The target is a DUF1127 domain-containing protein from Paracoccaceae, with this sequence: MAYISSHRTNGNVADLLAKVVATVKDALHRRTVYTRTLRELQSLNDRELNDLGMSRASLRHIAHEAAYGL

The binder is a nanobody, a single antibody domain of 118 residues, and it starts as: QVQLQESGGGLVQPGGSLRLSCAASGSTLDQRLMGWYRQVPGKERELVATILGEDIQLFADSARGRFTISRGNAKNTVYLQMNNLKPEDTAVYYCWSRDDDDSGTYTWGQGTQVTVSS

Co-folded model of the target and the binder:
């Protein structure tokens, strides 16, 4: 038996699928931003972090805020 | 290699504003970290501001609340907007860029003088 095709009201199903795809794309993008930001922060040496008033212990929090907001 | 050219320095009265520009060019323009150091004579360079990713701004305590760092539309230019300038901000300001190859090597501009004096 083949999959049930889109003979149902397409607006509801197509709209739901588009929202799911967009949510997944946004989540992947946010994860990429987090990983990149954290890597960039971790590449700073201790003097540079001290100049910016940061500690290595806070870098994940900062990267999380950058990727996901407050 | 990335080549950096700074502009926008000058003499300004206390409370005034300046906008520094740094243009990056070269065979590879895909830079991960860009930012600004400053050097007061007799002291080591101080990291003042850096921009991460698209628009994440980080600042030294002395600059927070007064300075803004941003990228230009093509992301090969970085601006440092300096407001409410104080005599303590007098320094040579260097644009810098760090390659994403984990070498820790910085590319520096020539520096632009900022003097805050009445």
């Amino acid at each position: 038996m083949a999959y049930i095709s889109s003979h149902r009201t397409n607006g509801n199903v197509a709209d739901l699928l588009a929202k799911v795809v967009a949510t997944v794309k946004d989540a992947l993008h946010r994860r990429t931003v987090y990983t990149r930001t954290l890597r960039e922060l971790q590449s700073l040496n201790d003097r540079e972090l001290n100049d910016l008033g940061m500690s290595r212990a806070s870098l994940r929090h900062i990267a999380h805020e950058a990727a996901y907001g407050l | 290699q990335v080549q950096l050219q700074e502009s926008g320095g000058g003499l300004v009265q206390p409370g005034g504003s300046l906008r520094l520009s740094c243009a990056a060019s070269g065979s590879t323009l895909d830079q991960r970290l860009m930012g600004w150091y400053r050097q007061v004579p007799g002291k080591e360079r101080e990291l003042v501001a850096t921009i991460l990713g698209e628009d994440i701004q980080l600042f030294a305590d002395s600059a927070r609340g007064r300075f803004t760092i941003s990228r230009g539309n093509a992301k090969n230019t970085v601006y440092l907007q300096m407001n409410n300038l104080k005599p303590e901000d007098t320094a040579v300001y260097y644009c810098w860029s760090r390659d994403d190859d984990d070498s820790g090597t910085y590319t520096w501009g020539q520096g632009t003088q900022v003097t805050v004096s009445s």

The site lies mostly on the target's helices, between His29 and Leu52, with Leu44 and Met54 in loops and Ala66 further along the chain. Its chemistry is mixed. Arg36, Arg39 and Arg47 are positive, Glu40, Glu48 and Asp51 are negative, and Leu41, Leu44, Leu52 and Met54 offer greasy surface. Binder residues are numbered sequentially along the chain, not by an antibody scheme. All structures here are computed, and each change in binding is a model's judgment of its own predicted interface, not a measurement. The model cannot place the starting binder on the target with confidence. This binder is the first baseline, and each candidate is compared with the baseline of the moment.

The first candidate carries Gly53Phe/Ile56Gly/Leu58Asp/Asp100Asn. In the presence of these mutations, predicted binding to the target appears diminished. The first three sit in CDR2 and the fourth in CDR3. Together they add an aromatic ring, remove two greasy side chains and neutralize an acid. Neither binder is placed reliably, so no contact can explain the drop. The baseline stays.

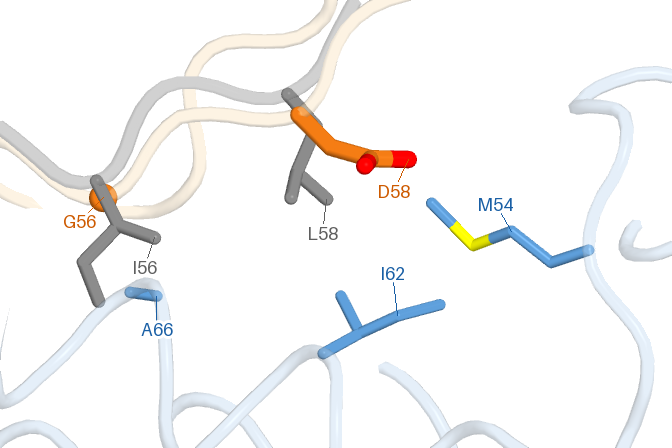
Leu58Asp and Ile56Gly near target residues Met54, Ile62 and Ala66, with the old side chains in gray, the new ones in orange, the target in blue, and the old binder laid onto the new pose. Each close-up shows one of several predicted models, with close polar atoms joined by dashes; some don't hold up in repeat predictions, and the text doesn't count them.

The second candidate combines Ile56Pro/Phe59Leu in CDR2 with Asp100Phe/Tyr106Arg in CDR3. The predicted grip of this variant on the target neither tightens nor loosens. The changes are drastic on paper, with an acid becoming an aromatic and an aromatic becoming a positive charge. Without a dependable pose before or after, their individual effects cannot be read. None is kept.

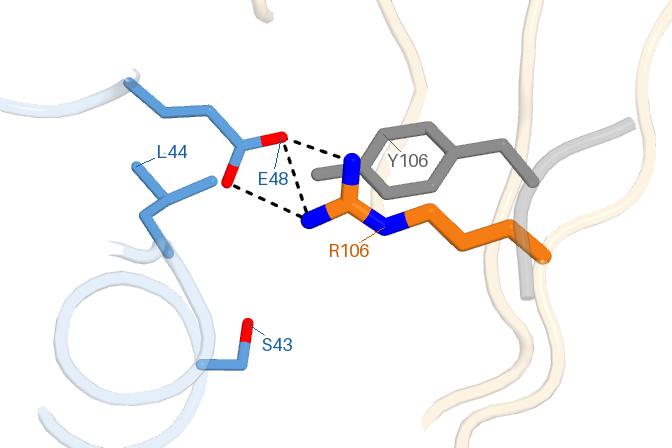
Tyr106Arg beside target residues Ser43, Leu44 and Glu48.

Next comes Arg32Gln/Leu52Arg/Leu58His/Asp102Thr, spread over all three CDRs. Applied to this binder, it yields what the model expects to be a looser binder of the target. Two CDR2 leucines become polar or charged, while CDR1 loses a positive charge and CDR3 a negative one. The pose is again unsettled, so the contacts offer no explanation. The baseline is unchanged.

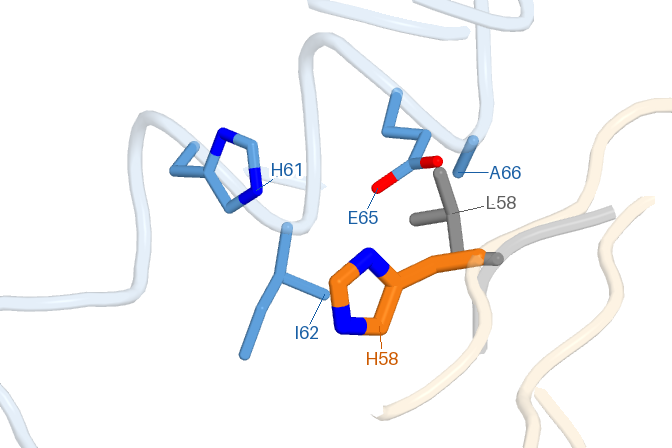
Leu58His near target residues His61, Ile62, Glu65 and Ala66, with the old binder laid onto the new pose.

The fourth candidate is Leu33Met/Asp55Gly/Ile56Val/Gly104Ile. In the presence of these mutations, binding to the target appears greatly enhanced, by the model's reckoning, and the binder now settles into a confident pose. Met33, in CDR1, packs against Glu40 and Leu44 of the target. Val56 only grazes Thr37 and Ala66, while Gly55 and Ile104 make no steady contact. Methionine's long, flexible, nonpolar side chain plausibly suits the surface by Leu44, but the four mutations arrive together and none can claim the gain alone. All four are carried forward in the new baseline.

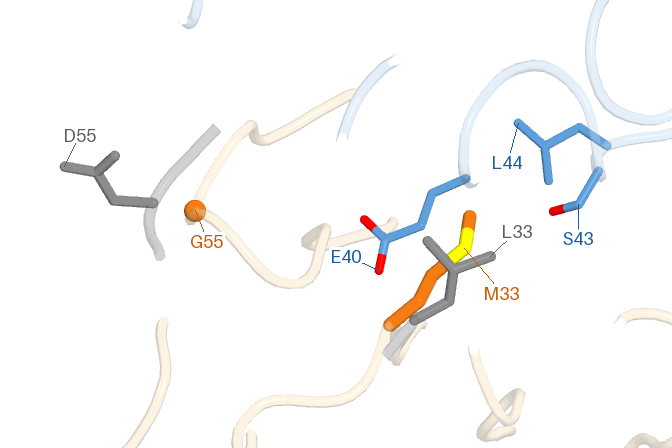
Leu33Met and Asp55Gly near target residues Glu40, Ser43 and Leu44.

Onto that baseline go Gly53Trp/Leu58Met/Asp100Lys/Tyr106Arg. The predicted grip of this variant on the target loosens. Several contacts hold or improve: Trp53 keeps the backbone hydrogen bond to target Glu40, Met58 adds Leu41 to the packing that Leu58 has on target Leu52 and Met54, and Arg106 forms a salt bridge with Glu48. Against that, Asp100 had a salt bridge with target Arg36, while Lys100 merely brushes Arg39. The backbone hydrogen bond from binder Gln31 to Arg36 also goes. A likely contributor is the positive lysine, poorly suited to a patch rich in arginine. The baseline stays.

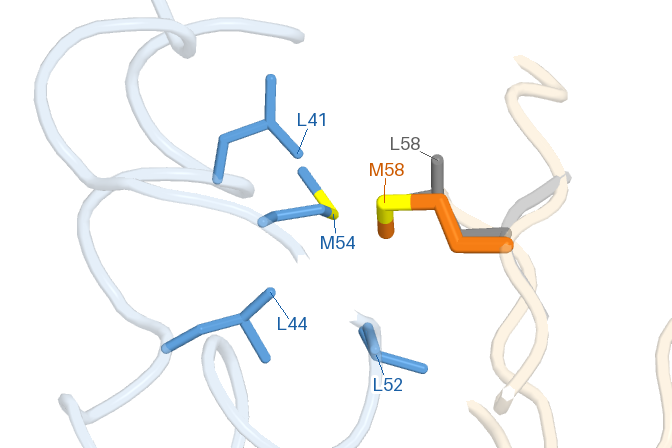
Leu58Met near target residues Leu41, Leu44, Leu52 and Met54.

The next candidate is Gln31Trp/Leu52Gln/Arg98Gln/Asp100Trp. Applied to this binder, it yields a much looser predicted binder of the target, and the pose shifts. Trp31 loses the backbone hydrogen bond to Arg36. In the baseline, binder Leu52 packs on target Glu40 and Leu41, but Gln52 instead packs on and hydrogen-bonds to Thr37. Gln98 keeps one hydrogen bond to Ser43 but not Arg98's packing or its bond to the Ser43 backbone. Trp100 packs on Arg39, Glu40 and Ser43 in place of the salt bridge. Swapping greasy leucine for polar glutamine beside Leu41 may be part of the cost, though the mutations cannot be separated. Nothing is kept.

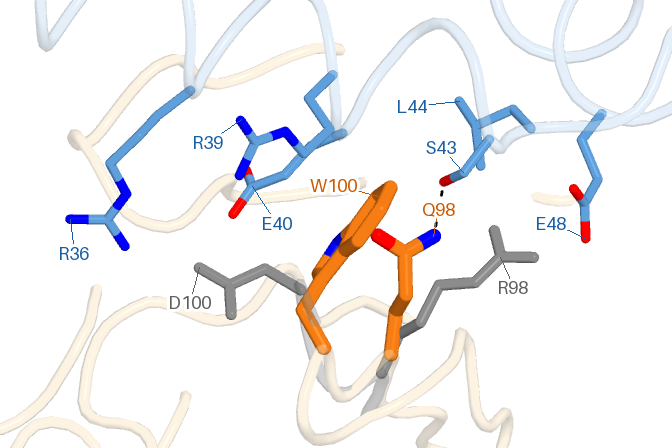
Asp100Trp and Arg98Gln among target residues Arg36, Arg39, Glu40, Ser43, Leu44 and Glu48.

Now Leu52Gly/Tyr106Ile, one mutation in CDR2 and one in CDR3. In the presence of this pair, binding to the target appears diminished in the model. Gly52 has only a faint contact with target Glu40, and Ile106 gives up Tyr106's already slight touch on Glu48. Nearby Val56 begins to pack on Thr37 and Ala66, without making up the difference. The probable reason is that glycine has no side chain with which to replace leucine's packing. The baseline holds.

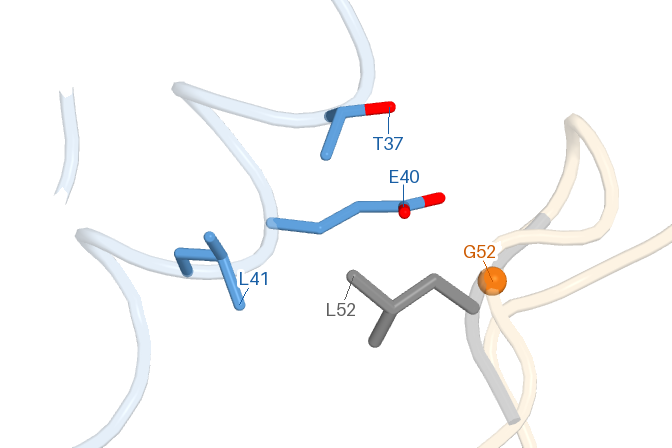
Leu52Gly near target residues Thr37, Glu40 and Leu41.

Asp30Tyr/Arg98Leu follows, in CDR1 and CDR3. The expected grip of this variant on the target neither tightens nor loosens. Asp30 only skims target Arg36, and Tyr30 finds nothing steady. Arg98 both packs on Ser43 and hydrogen-bonds to its side chain and backbone, whereas Leu98 just grazes it. The polar contacts at Ser43 seem to add little in the model, unless Tyr30 hides a loss. The mutations are not adopted.

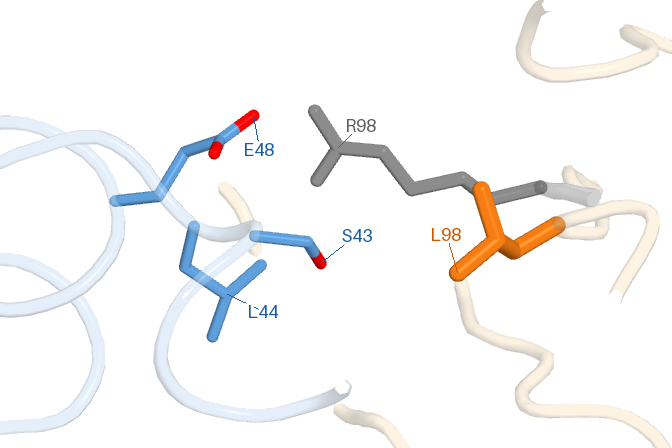
Arg98Leu near target residues Ser43, Leu44 and Glu48.

The next candidate is Leu52Asn/Glu54Thr/Phe59Thr/Trp96Tyr. Applied to this binder, it yields a looser binder of the target, as modelled. Asn52 replaces leucine's packing with hydrogen bonds to target Thr37 and Glu40. Thr54 still packs on Val33 and Arg36 and gains a hydrogen bond to Thr37, but Glu54's salt bridge with Arg36 is gone. The backbone hydrogen bond from Gly53 to Glu40 also disappears, and binder Glu46 comes close to the like-charged Asp51. Position 59 changes little, and Trp96's slight touch on Leu44 is lost. New hydrogen bonds apparently do not repay the lost packing and charge pairing. The baseline remains.

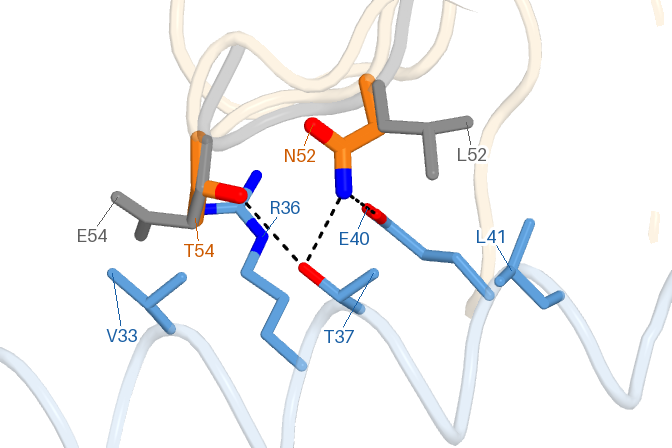
Glu54Thr and Leu52Asn near target residues Val33, Arg36, Thr37, Glu40 and Leu41.

Met33Thr/Leu52Tyr alters two residues that pack directly on the target. In the presence of this pair, binding to the target appears greatly diminished, again as a prediction, and the confident pose is lost. Met33 had packed on Glu40 and Leu44, and Leu52 on Glu40 and Leu41. Threonine is shorter and more polar than methionine, and tyrosine is bulkier than leucine, so both may fit poorly, but the pair cannot be untangled. The baseline is retained.

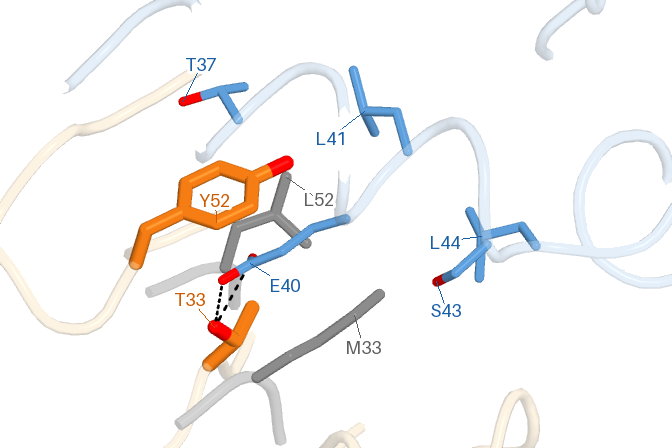
Leu52Tyr and Met33Thr near target residues Thr37, Glu40, Leu41, Ser43 and Leu44.

Another four-part candidate is Leu52Val/Phe59Leu/Ser103Arg/Tyr106Arg. The grip of this variant on the target loosens, according to the model. Val52 still packs on Glu40 but no longer on Leu41. Arg103 packs on Arg39 while placing like charge beside it, and Arg106 forms a salt bridge with Glu48. Elsewhere, binder Glu54 loses its packing and salt bridge with Arg36, and framework residue Leu47 loses its packing on Asp51. Valine's shorter side chain may account for the missing Leu41 contact, one of several losses here. The baseline stands.

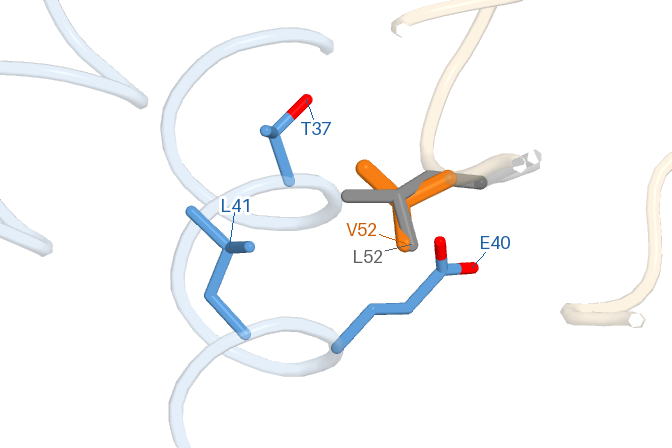
Leu52Val near target residues Thr37, Glu40 and Leu41.

Gly53Val/Glu54Tyr changes two neighbors in CDR2. Applied to this binder, it yields a tighter predicted binder of the target. Val53 keeps Gly53's backbone hydrogen bond to Glu40 and adds side-chain packing on Arg36 and Glu40. Tyr54 gives up the salt bridge with Arg36 but still packs on Val33 and Arg36. Binder Glu46 also packs on Asp51. The added nonpolar surface at position 53 probably helps, although the pair is only tested together. Both mutations join the baseline, alongside the four already carried.

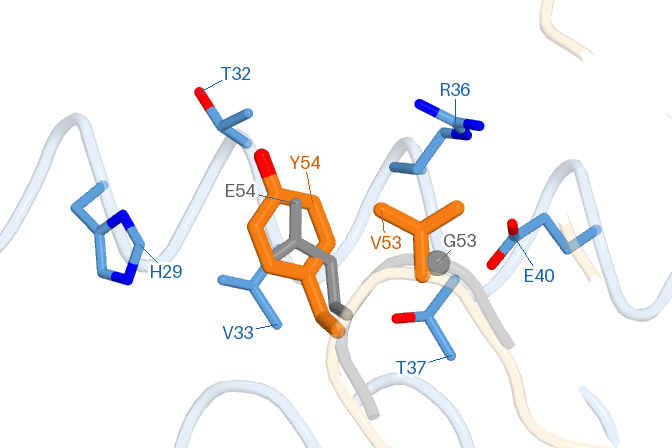
Glu54Tyr and Gly53Val near target residues His29, Thr32, Val33, Arg36, Thr37 and Glu40.

Against this updated baseline comes Thr28Ser/Asp100Val. In the presence of this pair, modelled binding to the target appears unaffected. Position 28 has no steady contact either way. Asp100 now has salt bridges with both Arg36 and Arg39; Val100 instead packs on those arginines and Glu40, while neighboring Asp101 forms a salt bridge with Arg39. That packing and the neighbor's charge may compensate for the missing acid. The baseline does not change.

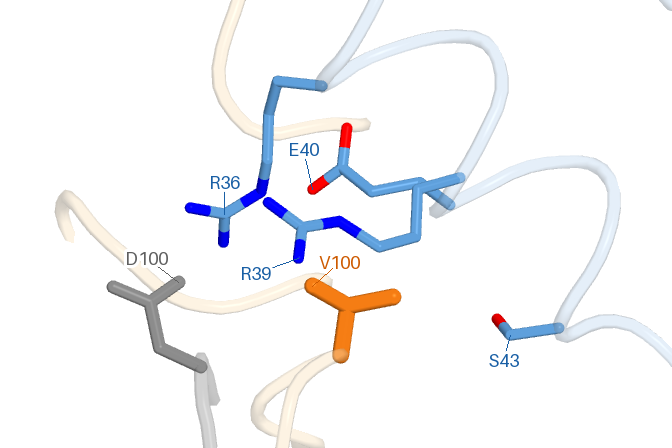
Asp100Val near target residues Arg36, Arg39, Glu40 and Ser43, with the old binder laid onto the new pose.

Met33Arg/Leu52Pro returns to the CDR1 and CDR2 packing positions. The predicted grip of this variant on the target loosens greatly, and the confident pose vanishes. Met33 had packed on Glu40 and Leu44, while Leu52 had covered Thr37, Glu40 and Leu41. A charged arginine and a compact, rigid proline are plausibly poor stand-ins for two flexible, greasy side chains. Neither is kept.

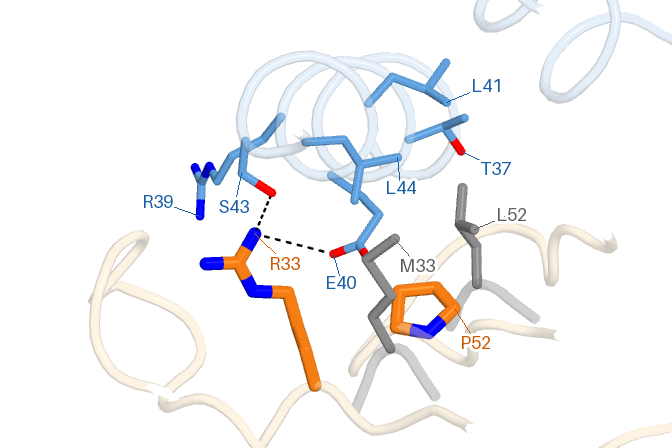
Met33Arg and Leu52Pro near target residues Thr37, Arg39, Glu40, Leu41, Ser43 and Leu44.

With Phe59Tyr/Arg98Asn, the model expects a binder of the target equivalent to the baseline. Tyr59 keeps the same slight contact with target Leu52. Asn98 only skims Ser43, where Arg98 had packed and hydrogen-bonded, and the salt bridge between Asp100 and Arg36 is lost too. As with Arg98Leu, the contact at Ser43 looks dispensable. The baseline is left as it was.

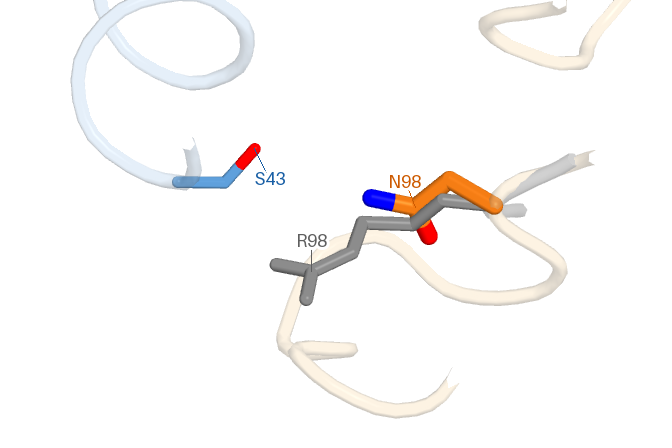
Arg98Asn near target residue Ser43.

Gln31Ile/Tyr54Glu/Phe59Trp/Asp100Ser touches all three CDRs. In the presence of these mutations, binding to the target appears greatly diminished in the prediction. Ile31 loses the backbone hydrogen bond to Arg36. Glu54 packs on Val33 and Arg36 as Tyr54 does, and regains a salt bridge with Arg36. Ser100 packs on Glu40 but forfeits both salt bridges, Met33 no longer packs on Glu40, and Glu46 no longer packs on Asp51. Losing Asp100's charge near two arginines may contribute, amid these wider losses. The baseline stays.

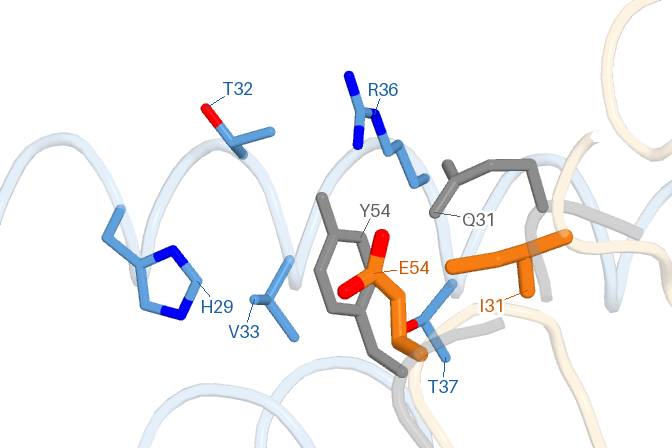
Tyr54Glu and Gln31Ile near target residues His29, Thr32, Val33, Arg36 and Thr37.

Gln31Asp/Tyr54Glu is a smaller relative of that candidate. The grip of this variant on the target loosens greatly, as computed. Asp31 also lacks the backbone hydrogen bond to Arg36, and Glu46's packing on Asp51 goes again. Glu54 once more keeps its packing and adds the salt bridge. These modest contact changes do not fully explain so large a drop. The baseline is unchanged.

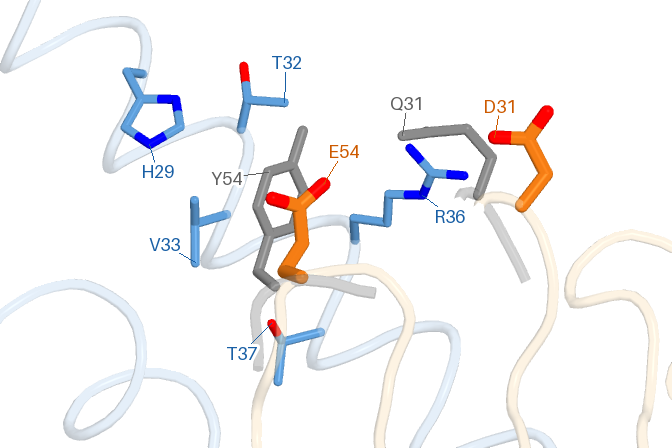
Tyr54Glu and Gln31Asp near target residues His29, Thr32, Val33, Arg36 and Thr37.

Leu52Pro/Tyr54Asp pairs two CDR2 mutations. Applied to this binder, it yields a looser binder of the target, the model predicts. Pro52 only grazes Glu40 and Leu41. Asp54 forms a salt bridge with Arg36 but packs on Val33 alone. Gln31's backbone hydrogen bond and Asp100's salt bridge, both to Arg36, disappear, as does binder Leu58's packing on target Leu52, while Val56 gains packing on Ala66. Smaller side chains at both positions plausibly cover less of the target. Neither mutation is adopted.

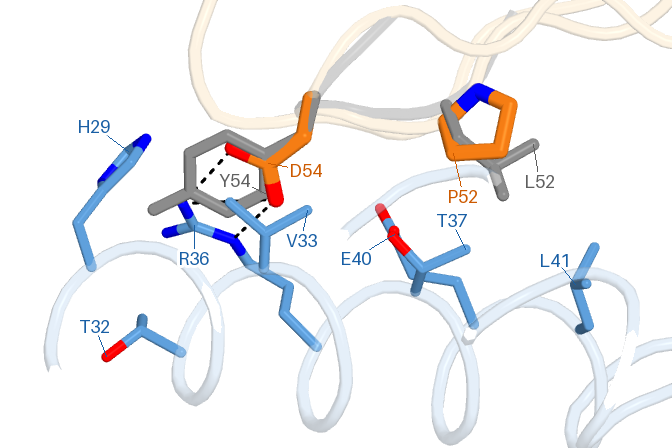
Tyr54Asp and Leu52Pro near target residues His29, Thr32, Val33, Arg36, Thr37, Glu40 and Leu41.

The best design is therefore the baseline set by Gly53Val/Glu54Tyr, which also carries Leu33Met, Asp55Gly, Ile56Val and Gly104Ile. It is predicted to bind far better than the start: QVQLQESGGGLVQPGGSLRLSCAASGSTLDQRMMGWYRQVPGKERELVATILVYGVQLFADSARGRFTISRGNAKNTVYLQMNNLKPEDTAVYYCWSRDDDDSITYTWGQGTQVTVSS

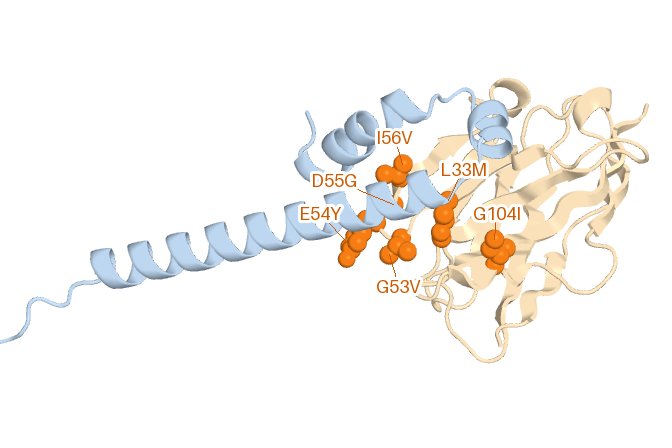
The whole complex, with the target in pale blue, the binder in pale orange, and the side chains that differ from the start as orange spheres.

For this target, the predictions favor a greasy CDR2 center flanked by contacts to charged residues. Position 52 wants leucine, packed on Thr37, Glu40 and Leu41: every replacement tried from a confident pose, whether polar, smaller, bulkier or rigid, comes in a weaker candidate, though always with other mutations. Position 33 seems to want methionine against Glu40 and Leu44, with threonine and arginine both appearing where the pose is lost. At positions 53 and 54, valine and tyrosine are favored as a pair, and restoring an acid at 54 brings back a salt bridge without a better candidate.

Gln31 is best left alone, since its backbone hydrogen bond to Arg36 is missing in every weaker candidate that replaces it. Position 100 suits an acid facing Arg36 and Arg39. Valine is tolerated there, but lysine is a doubtful choice. Position 98 looks forgiving, as leucine and asparagine both leave the prediction level. The model also gives supporting roles to framework residues Tyr37 and Leu47, which contact Glu48 and Asp51, and to Leu58, which packs on target Leu52 and Met54. What to avoid is trading central packing for isolated polar contacts, or bringing extra positive charge up to the arginines.